Interviewer: What is the target, and where is its site?

Designer: It is a bacterial DNA methyltransferase, possibly just one domain. The site is mostly helical and mixes lysines with hydrophobic side chains. All structures and binding outcomes here come from computation, not measurement.

Interviewer: The target sequence is: MNIKNPRLTLDQRRELRRNQTKAEEILWKEVRARKLGVKFRRQYGIGPYILDFYAPSIKLAIEVDGRIHLKKEVQIKDRNRDAFLNRNEIHVLRIENEEIENELDKVLSKIKIELKLLDSK

The starting binder, a nanobody, is: EVQLVESGGGLVQPGGSLTLSCAASGSISSYFAMAWYRQAPGKKRELVAGIISGDYTAYMDSVKGRFTISRDNAKNSVYLQMNSLRAEDTAVYYCAAFLVTSGGDSEYWGQGTLVTVSS

Modelled complex:
Amino acid sequence: MNIKNPRLTLDQRRELRRNQTKAEEILWKEVRARKLGVKFRRQYGIGPYILDFYAPSIKLAIEVDGRIHLKKEVQIKDRNRDAFLNRNEIHVLRIENEEIENELDKVLSKIKIELKLLDSK
Amino acid sequence: EVQLVESGGGLVQPGGSLTLSCAASGSISSYFAMAWYRQAPGKKRELVAGIISGDYTAYMDSVKGRFTISRDNAKNSVYLQMNSLRAEDTAVYYCAAFLVTSGGDSEYWGQGTLVTVSS
């Protein structure tokens, strides 16, 4: 179910989508072609859900989320998605758009920590 | 160039606690990830905990709830508080620092500090 924030204007929704797409493209340039040592796929379908980026070999999903600042009730409604991912042993790293655009090196280091944790298995 | 010096290792009984410290010298930006690794005899070196800037932390599953990583950016230091220690935590613990950029990776290691958990 798509949950729309009714307080956003059409222009605000368009800007949010542009910023999310921009951040995803920036991150994709850095993770594609095994640049971090594992293969990532983008917009990966799994069950009824789509993951922004996913590395099947280590079951790491990366979620680029401009809605991290959304209200807690939206996060609670994602509980079924989180349960599905947990049941499938998928580890999820959530990263804000602004971090990707403004602190890319920090984001890449976060991803590398998660890769190193998962690779030790 | 970065140098890392660990301290705080030693012998402790099961259920006990230790605090490991790692002092970094040289230029370390807040974007460097700091981490603790460990290597037990006959085992591969494994990441125990990592921290970036002090607001992002990650832990291996077996230490969650028992170990806490923290960072003092003013002192260029990272700490690992180890509580409820078990025999399987016996290892040489290494401090590491790394930075991943589009231009390449930097990685630095300390010499290690021994933690022995034994009755």
């Amino acid at each position: 179910m798509n949950i729309k924030n009714p307080r956003l204007t059409l222009d605000q929704r368009r800007e949010l989508r542009r910023n999310q797409t921009k951040a995803e493209e920036i991150l994709w340039k850095e993770v594609r072609a095994r640049k971090l040592g594992v293969k990532f796929r983008r917009q990966y379908g799994i069950g009824p859900y789509i993951l922004d980026f996913y590395a099947p070999s280590i079951k790491l999903a990366i979620e680029v989320d401009g809605r991290i600042h959304l209200k807690k009730e939206v996060q609670i409604k994602d509980r079924n998605r989180d349960a599905f991912l947990n049941r499938n042993e998928i580890h999820v790293l959530r990263i804000e758009n602004e971090e990707i655009e403004n602190e890319l090196d920090k984001v890449l280091s976060k991803i590398k920590i998660e890769l190193k944790l998962l690779d030790s298995k | 160039e970065v140098q890392l010096v660990e301290s705080g290792g030693g012998l402790v009984q099961p259920g006990g606690s230790l605090t490991l410290s790692c002092a970094a010298s040289g230029s370390i930006s807040s974007y460097f990830a700091m981490a603790w690794y460990r290597q037990a005899p006959g085992k591969k070196r494994e990441l125990v905990a990592g921290i970036i800037s002090g607001d992002y932390t990650a832990y291996m599953d077996s230490v969650k709830g028992r170990f806490t990583i923290s960072r003092d950016n003013a002192k260029n230091s990272v700490y690992l508080q180890m509580n409820s220690l078990r025999a399987e935590d016996t290892a040489v613990y290494y401090c590491a620092a790394f930075l991943v950029t589009s231009g390449g990776d930097s990685e630095y290691w300390g010499q290690g500090t021994l933690v022995t958990v034994s009755s």

Numbering runs sequentially along each chain, and the best design so far is the template. Does I to Y at binder position 52, with T to N at 101, tend to improve or spoil predicted binding?

Designer: Binder I52 rests against target K106, S109, K110 and I113, and T101 against target D105. The pair is predicted to spoil binding badly, leaving no reliable placement. Tyrosine may be too bulky here.

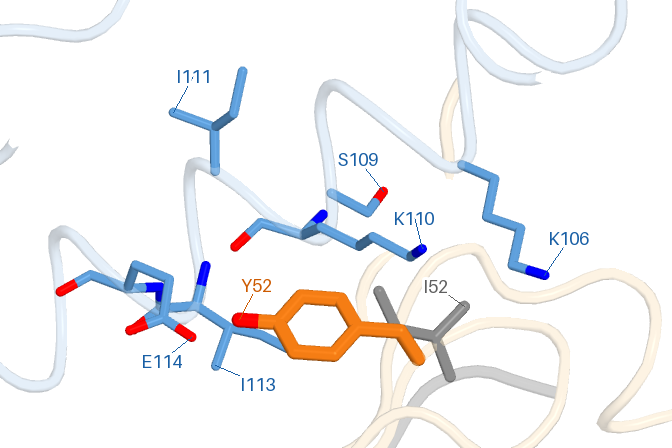
I to Y at 52 on the template's pose, old side chain gray and new orange, with target residues including K106, K110 and I113 in blue. The close-ups each come from a single predicted structure, whose polar contacts are dashed; some don't hold up in repeat predictions, and the text doesn't count them.

Interviewer: For I to M at 52 with D to E at 55, what is the direction of any change?

Designer: Binder I52 sits on the helix, and D55 forms a salt bridge with target K106. Predicted binding goes downward, and the pose is uncertain. Both replacements are longer, which may disturb the fit.

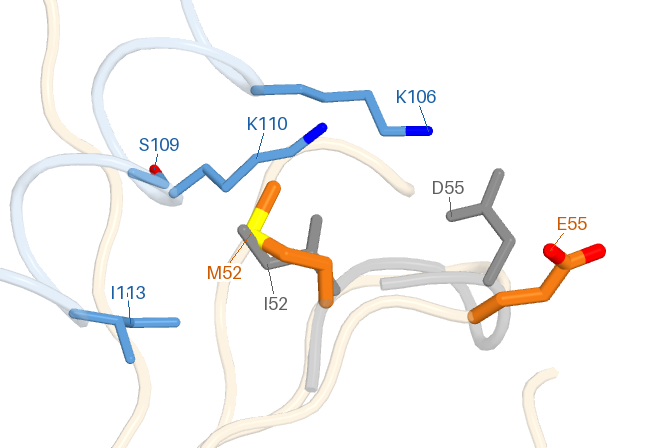
I to M at 52 and D to E at 55, near target K106, S109, K110 and I113.

Interviewer: Which way do Y to E at 59 and F to I at 98 push modelled binding?

Designer: Binder Y59 grazes target L117, while F98 lies against target K112, I113 and K116. Sharply downward, the model says. Without a dependable pose, I cannot separate their effects.

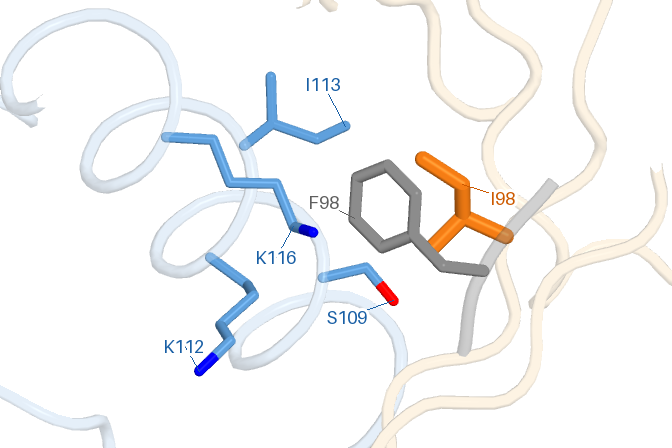
F to I at 98, near target K112, I113 and K116.

Interviewer: Could D to P at 55 with S to L at 102 boost computed binding?

Designer: Binder D55 pairs with target K106, and S102 skims target E30, D105 and L108. No, predicted binding falls steeply, and no convincing complex forms. Proline removes a charge and may distort the loop.

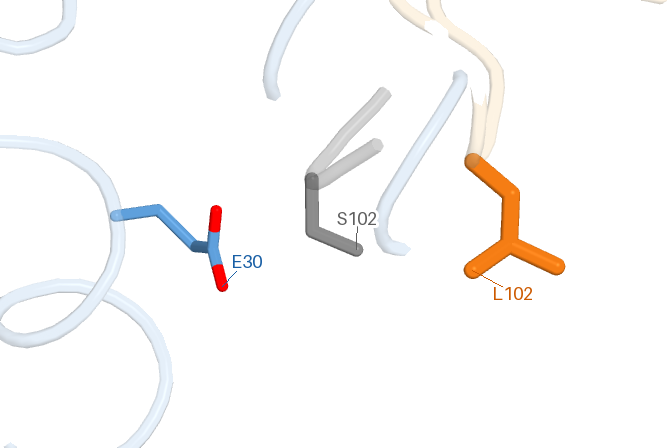
S to L at 102 on the template's pose, near target E30.

Interviewer: Is the binder predicted to bind better or worse after Y to I at 59 and V to N at 100?

Designer: Binder Y59 brushes target L117. Binder V100 contacts target L108, S109 and K112, its backbone hydrogen-bonding to S109. Worse, by prediction. I59 still brushes L117, but N100 only grazes K112, so lost nonpolar packing is a plausible cause.

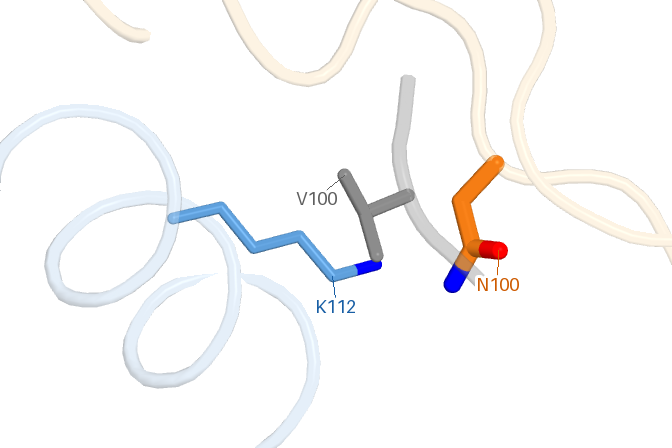
V to N at 100 near target K112, with the old binder laid onto the new pose.

Interviewer: Is I to V at 52 with F to D at 98 predicted to improve on the template?

Designer: Binder I52 covers target K106, S109, K110 and I113, and F98 covers target K112, I113 and K116. Yes, a predicted improvement, and this becomes the template. V52 keeps K106, S109 and I113, D98 forms a salt bridge with K116, and binder S53 now meets K106. Binder A33 and T101 lose their packing, and V100 its hydrogen bond. A smaller side chain and an acid may suit this lysine-rich helix, though neither can be credited alone.

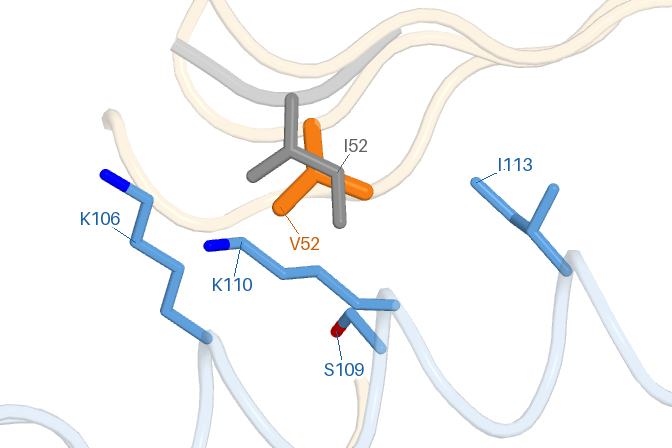
I to V at 52, near target K106, S109, K110 and I113.

Interviewer: Does A to R at 33 with Y to W at 59 tend to improve or spoil predicted binding?

Designer: Binder A33 lightly touches target S109 and I113, as Y59 does target L117. It spoils modelled binding severely, with no settled pose. Both replacements are larger, and arginine may be repelled by the target's lysines.

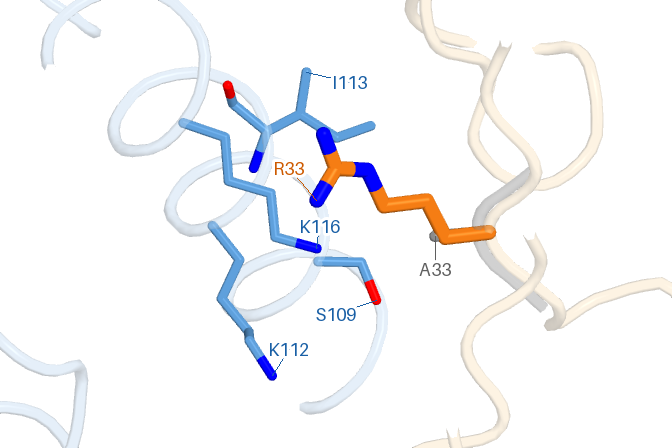
A to R at 33 on the template's pose, near target S109, K112, I113 and K116.

Interviewer: For Y to F at 31 with S to D at 53, is there any directional change?

Designer: Binder Y31 has no consistent partner, and S53 leans on target K106. Essentially none is predicted, so the template stays. D53 forms a salt bridge with K106, which binder F32 also reaches, but D98 loses its bridge to target K116. These may cancel out.

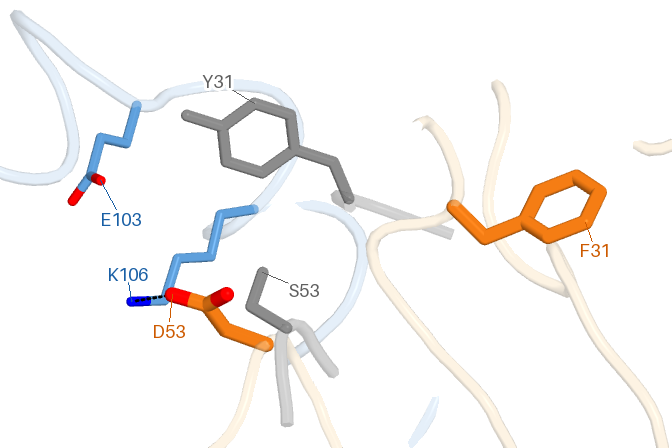
S to D at 53 and Y to F at 31, with target E103 and K106.

Interviewer: In which direction do V to Y at 52 and Y to R at 56 push computed binding?

Designer: Binder V52 touches target K106, S109 and I113. Binder Y56 lies against target L93 and K110 and hydrogen-bonds to E114. Far downward in the prediction, with no trustworthy pose. Crowding at 52 and a positive charge beside K110 could both contribute.

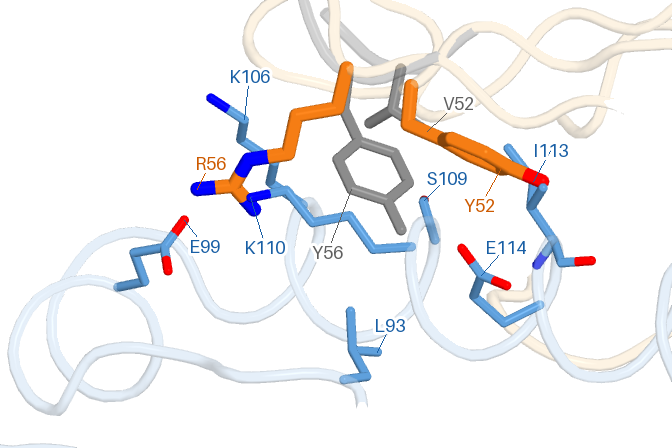
Y to R at 56 and V to Y at 52 on the template's pose, near target L93, K110, I113 and E114.

Interviewer: Could V to Y at 52 boost predicted binding alongside S to Q at 53?

Designer: Both original residues contact target K106. No, expected binding drops greatly. The placement is unresolved, perhaps because this loop lies too close to the helix for larger side chains.

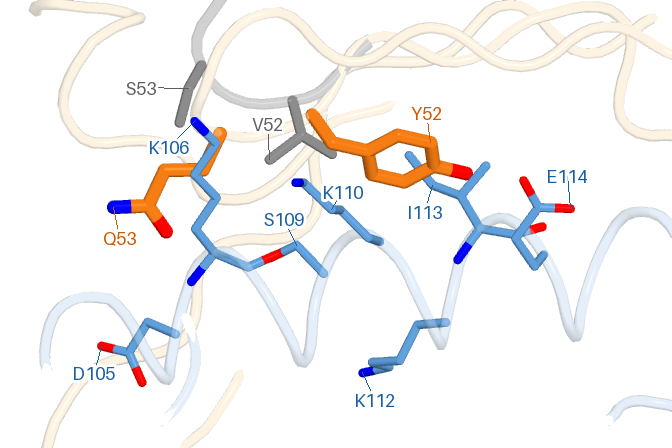
V to Y at 52 and S to Q at 53 on the template's pose, near target K106, S109 and I113.

Interviewer: Better or worse after V to Y at 52 with Y to M at 59?

Designer: Binder V52 sits on the helix, while Y59 just reaches target L117. Much worse in the model, again without a clear pose. Tyrosine at 52 fares badly with four different partners, which suggests its bulk is the problem.

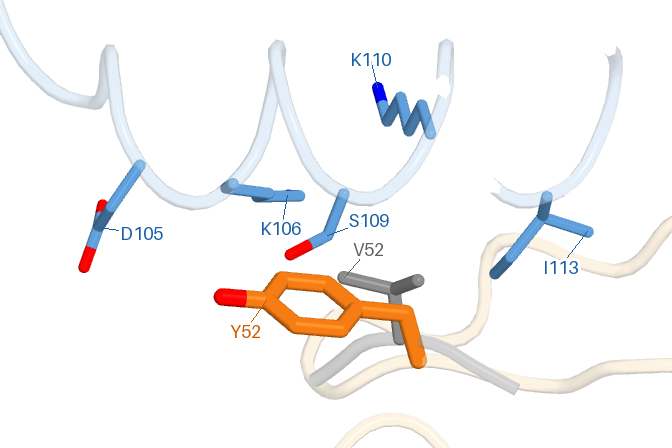
V to Y at 52, near target K106, S109, K110 and I113.

Interviewer: Is A to K at 58 with E to W at 107 a predicted improvement?

Designer: Binder A58 skims target I113, E114 and L117, and binder E107 forms a salt bridge with target K116. No, they are computed as roughly equal, and the template stays. K58 presses against all three, bridging to E114, while W107 rests on K116 and binder Y31 gains target E103, D105 and K106. However, K116 loses its bridges to binder positions 98 and 107 and its hydrogen bond to binder Y37, possibly offsetting the gains.

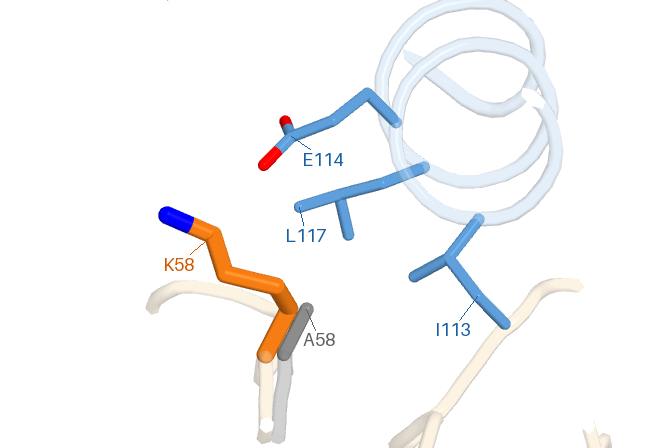
A to K at 58, near target I113, E114 and L117.

Interviewer: Does S to R at 53 with Y to R at 56 improve or spoil modelled binding?

Designer: Binder S53 meets target K106, and Y56 meets target L93, K110 and E114. It spoils predicted binding heavily, and no credible pose emerges. Two arginines facing lysines probably bring repulsion, besides removing the aromatic ring.

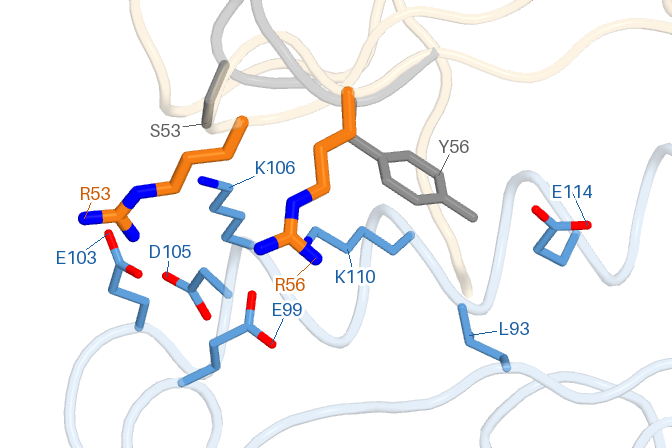
Y to R at 56 and S to R at 53 on the template's pose, near target L93, K106, K110 and E114.

Interviewer: For I to F at 51 with A to I at 58, which direction, if any?

Designer: Both original residues graze target I113, and A58 also skims target E114 and L117. Downward: modelled binding deteriorates. The binder sits differently, with I58 against target L117 and L118 and F51 making no lasting contact. Added bulk may drive the shift.

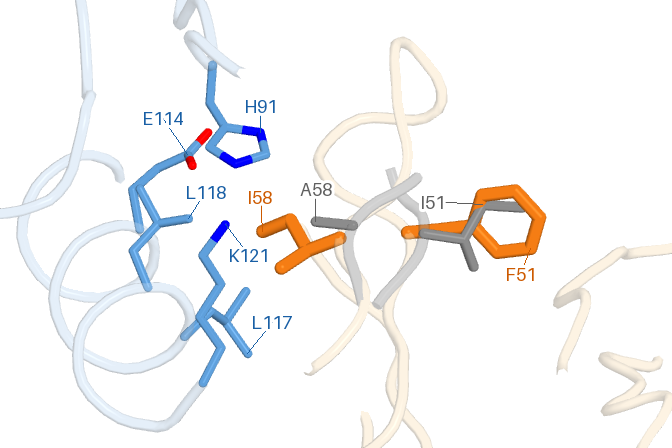
A to I at 58 and I to F at 51, with target E114, L117 and L118 and the old binder laid onto the new pose.

Interviewer: Where do Y to F at 31 and F to N at 32 push computed binding?

Designer: Neither original residue touches the target consistently. Upward, by prediction, making this the template. N32 settles against target D105, F31 stays uninvolved, and binder D55 and D98 lose their salt bridges. A small polar residue may suit that charged edge, but the contacts do not fully explain the gain.

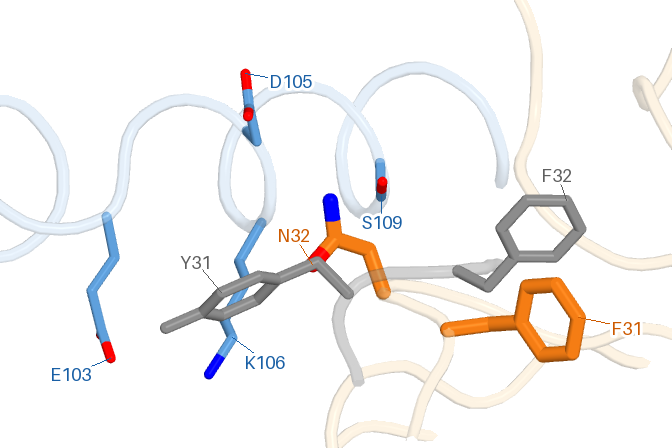
F to N at 32 and Y to F at 31, with target E103, D105, K106 and S109.

Interviewer: Could G to E at 54 with A to R at 58 boost modelled binding?

Designer: Binder G54 has no regular partner, and A58 brushes target I113, E114 and L117. No, predicted binding stays about level, so the template stands. R58 engages all three and forms a salt bridge with E114, but E54 finds no partner. Binder S53 loses its packing against target K106, perhaps cancelling the benefit.

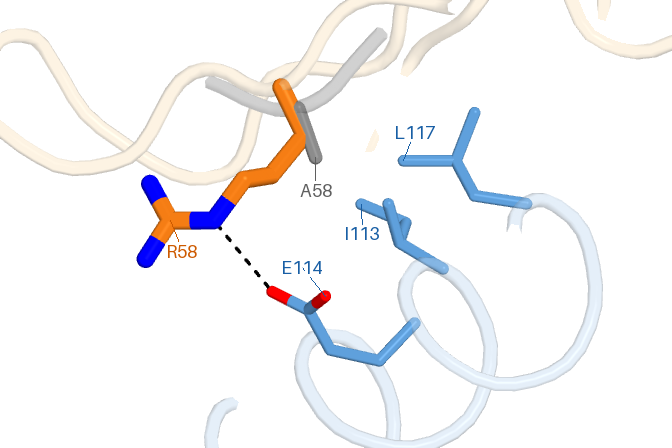
A to R at 58, near target I113, E114 and L117.

Interviewer: Which design is best overall?

Designer: The one carrying Y to F at 31, F to N at 32, I to V at 52 and F to D at 98. Its predicted binding is far better than the start's, with moderate confidence in the interface. Its sequence is: EVQLVESGGGLVQPGGSLTLSCAASGSISSFNAMAWYRQAPGKKRELVAGIVSGDYTAYMDSVKGRFTISRDNAKNSVYLQMNSLRAEDTAVYYCAADLVTSGGDSEYWGQGTLVTVSS

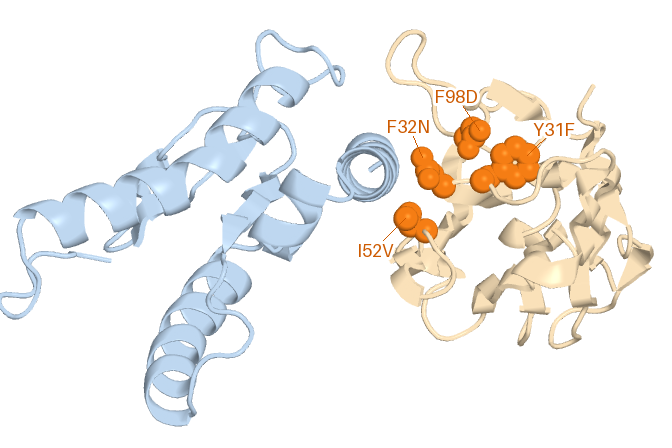
The whole final complex, target pale blue and binder pale orange, with side chains that differ from the start as orange spheres.

Interviewer: What does this target want from a binder?

Designer: The predictions favor compact residues near the helix: nonpolar V52 against target K106, S109 and K110, polar S53 hydrogen-bonding to target K106, and polar N32 beside target D105. The binder's aromatic Y56 covers target L93 and K110 and hydrogen-bonds to E114, while its framework L47 supplies hydrophobic packing against target I113, K116 and L117. Aspartate is acceptable at binder position 98, but new salt bridges from 53 or 58 bring no clear net gain.

Because substitutions come in pairs, individual blame is an inference. Still, the predictions favor keeping binder Y59 and V100, and avoiding bulk at 52 and arginine at 33, 53 or 56, near the target's lysines.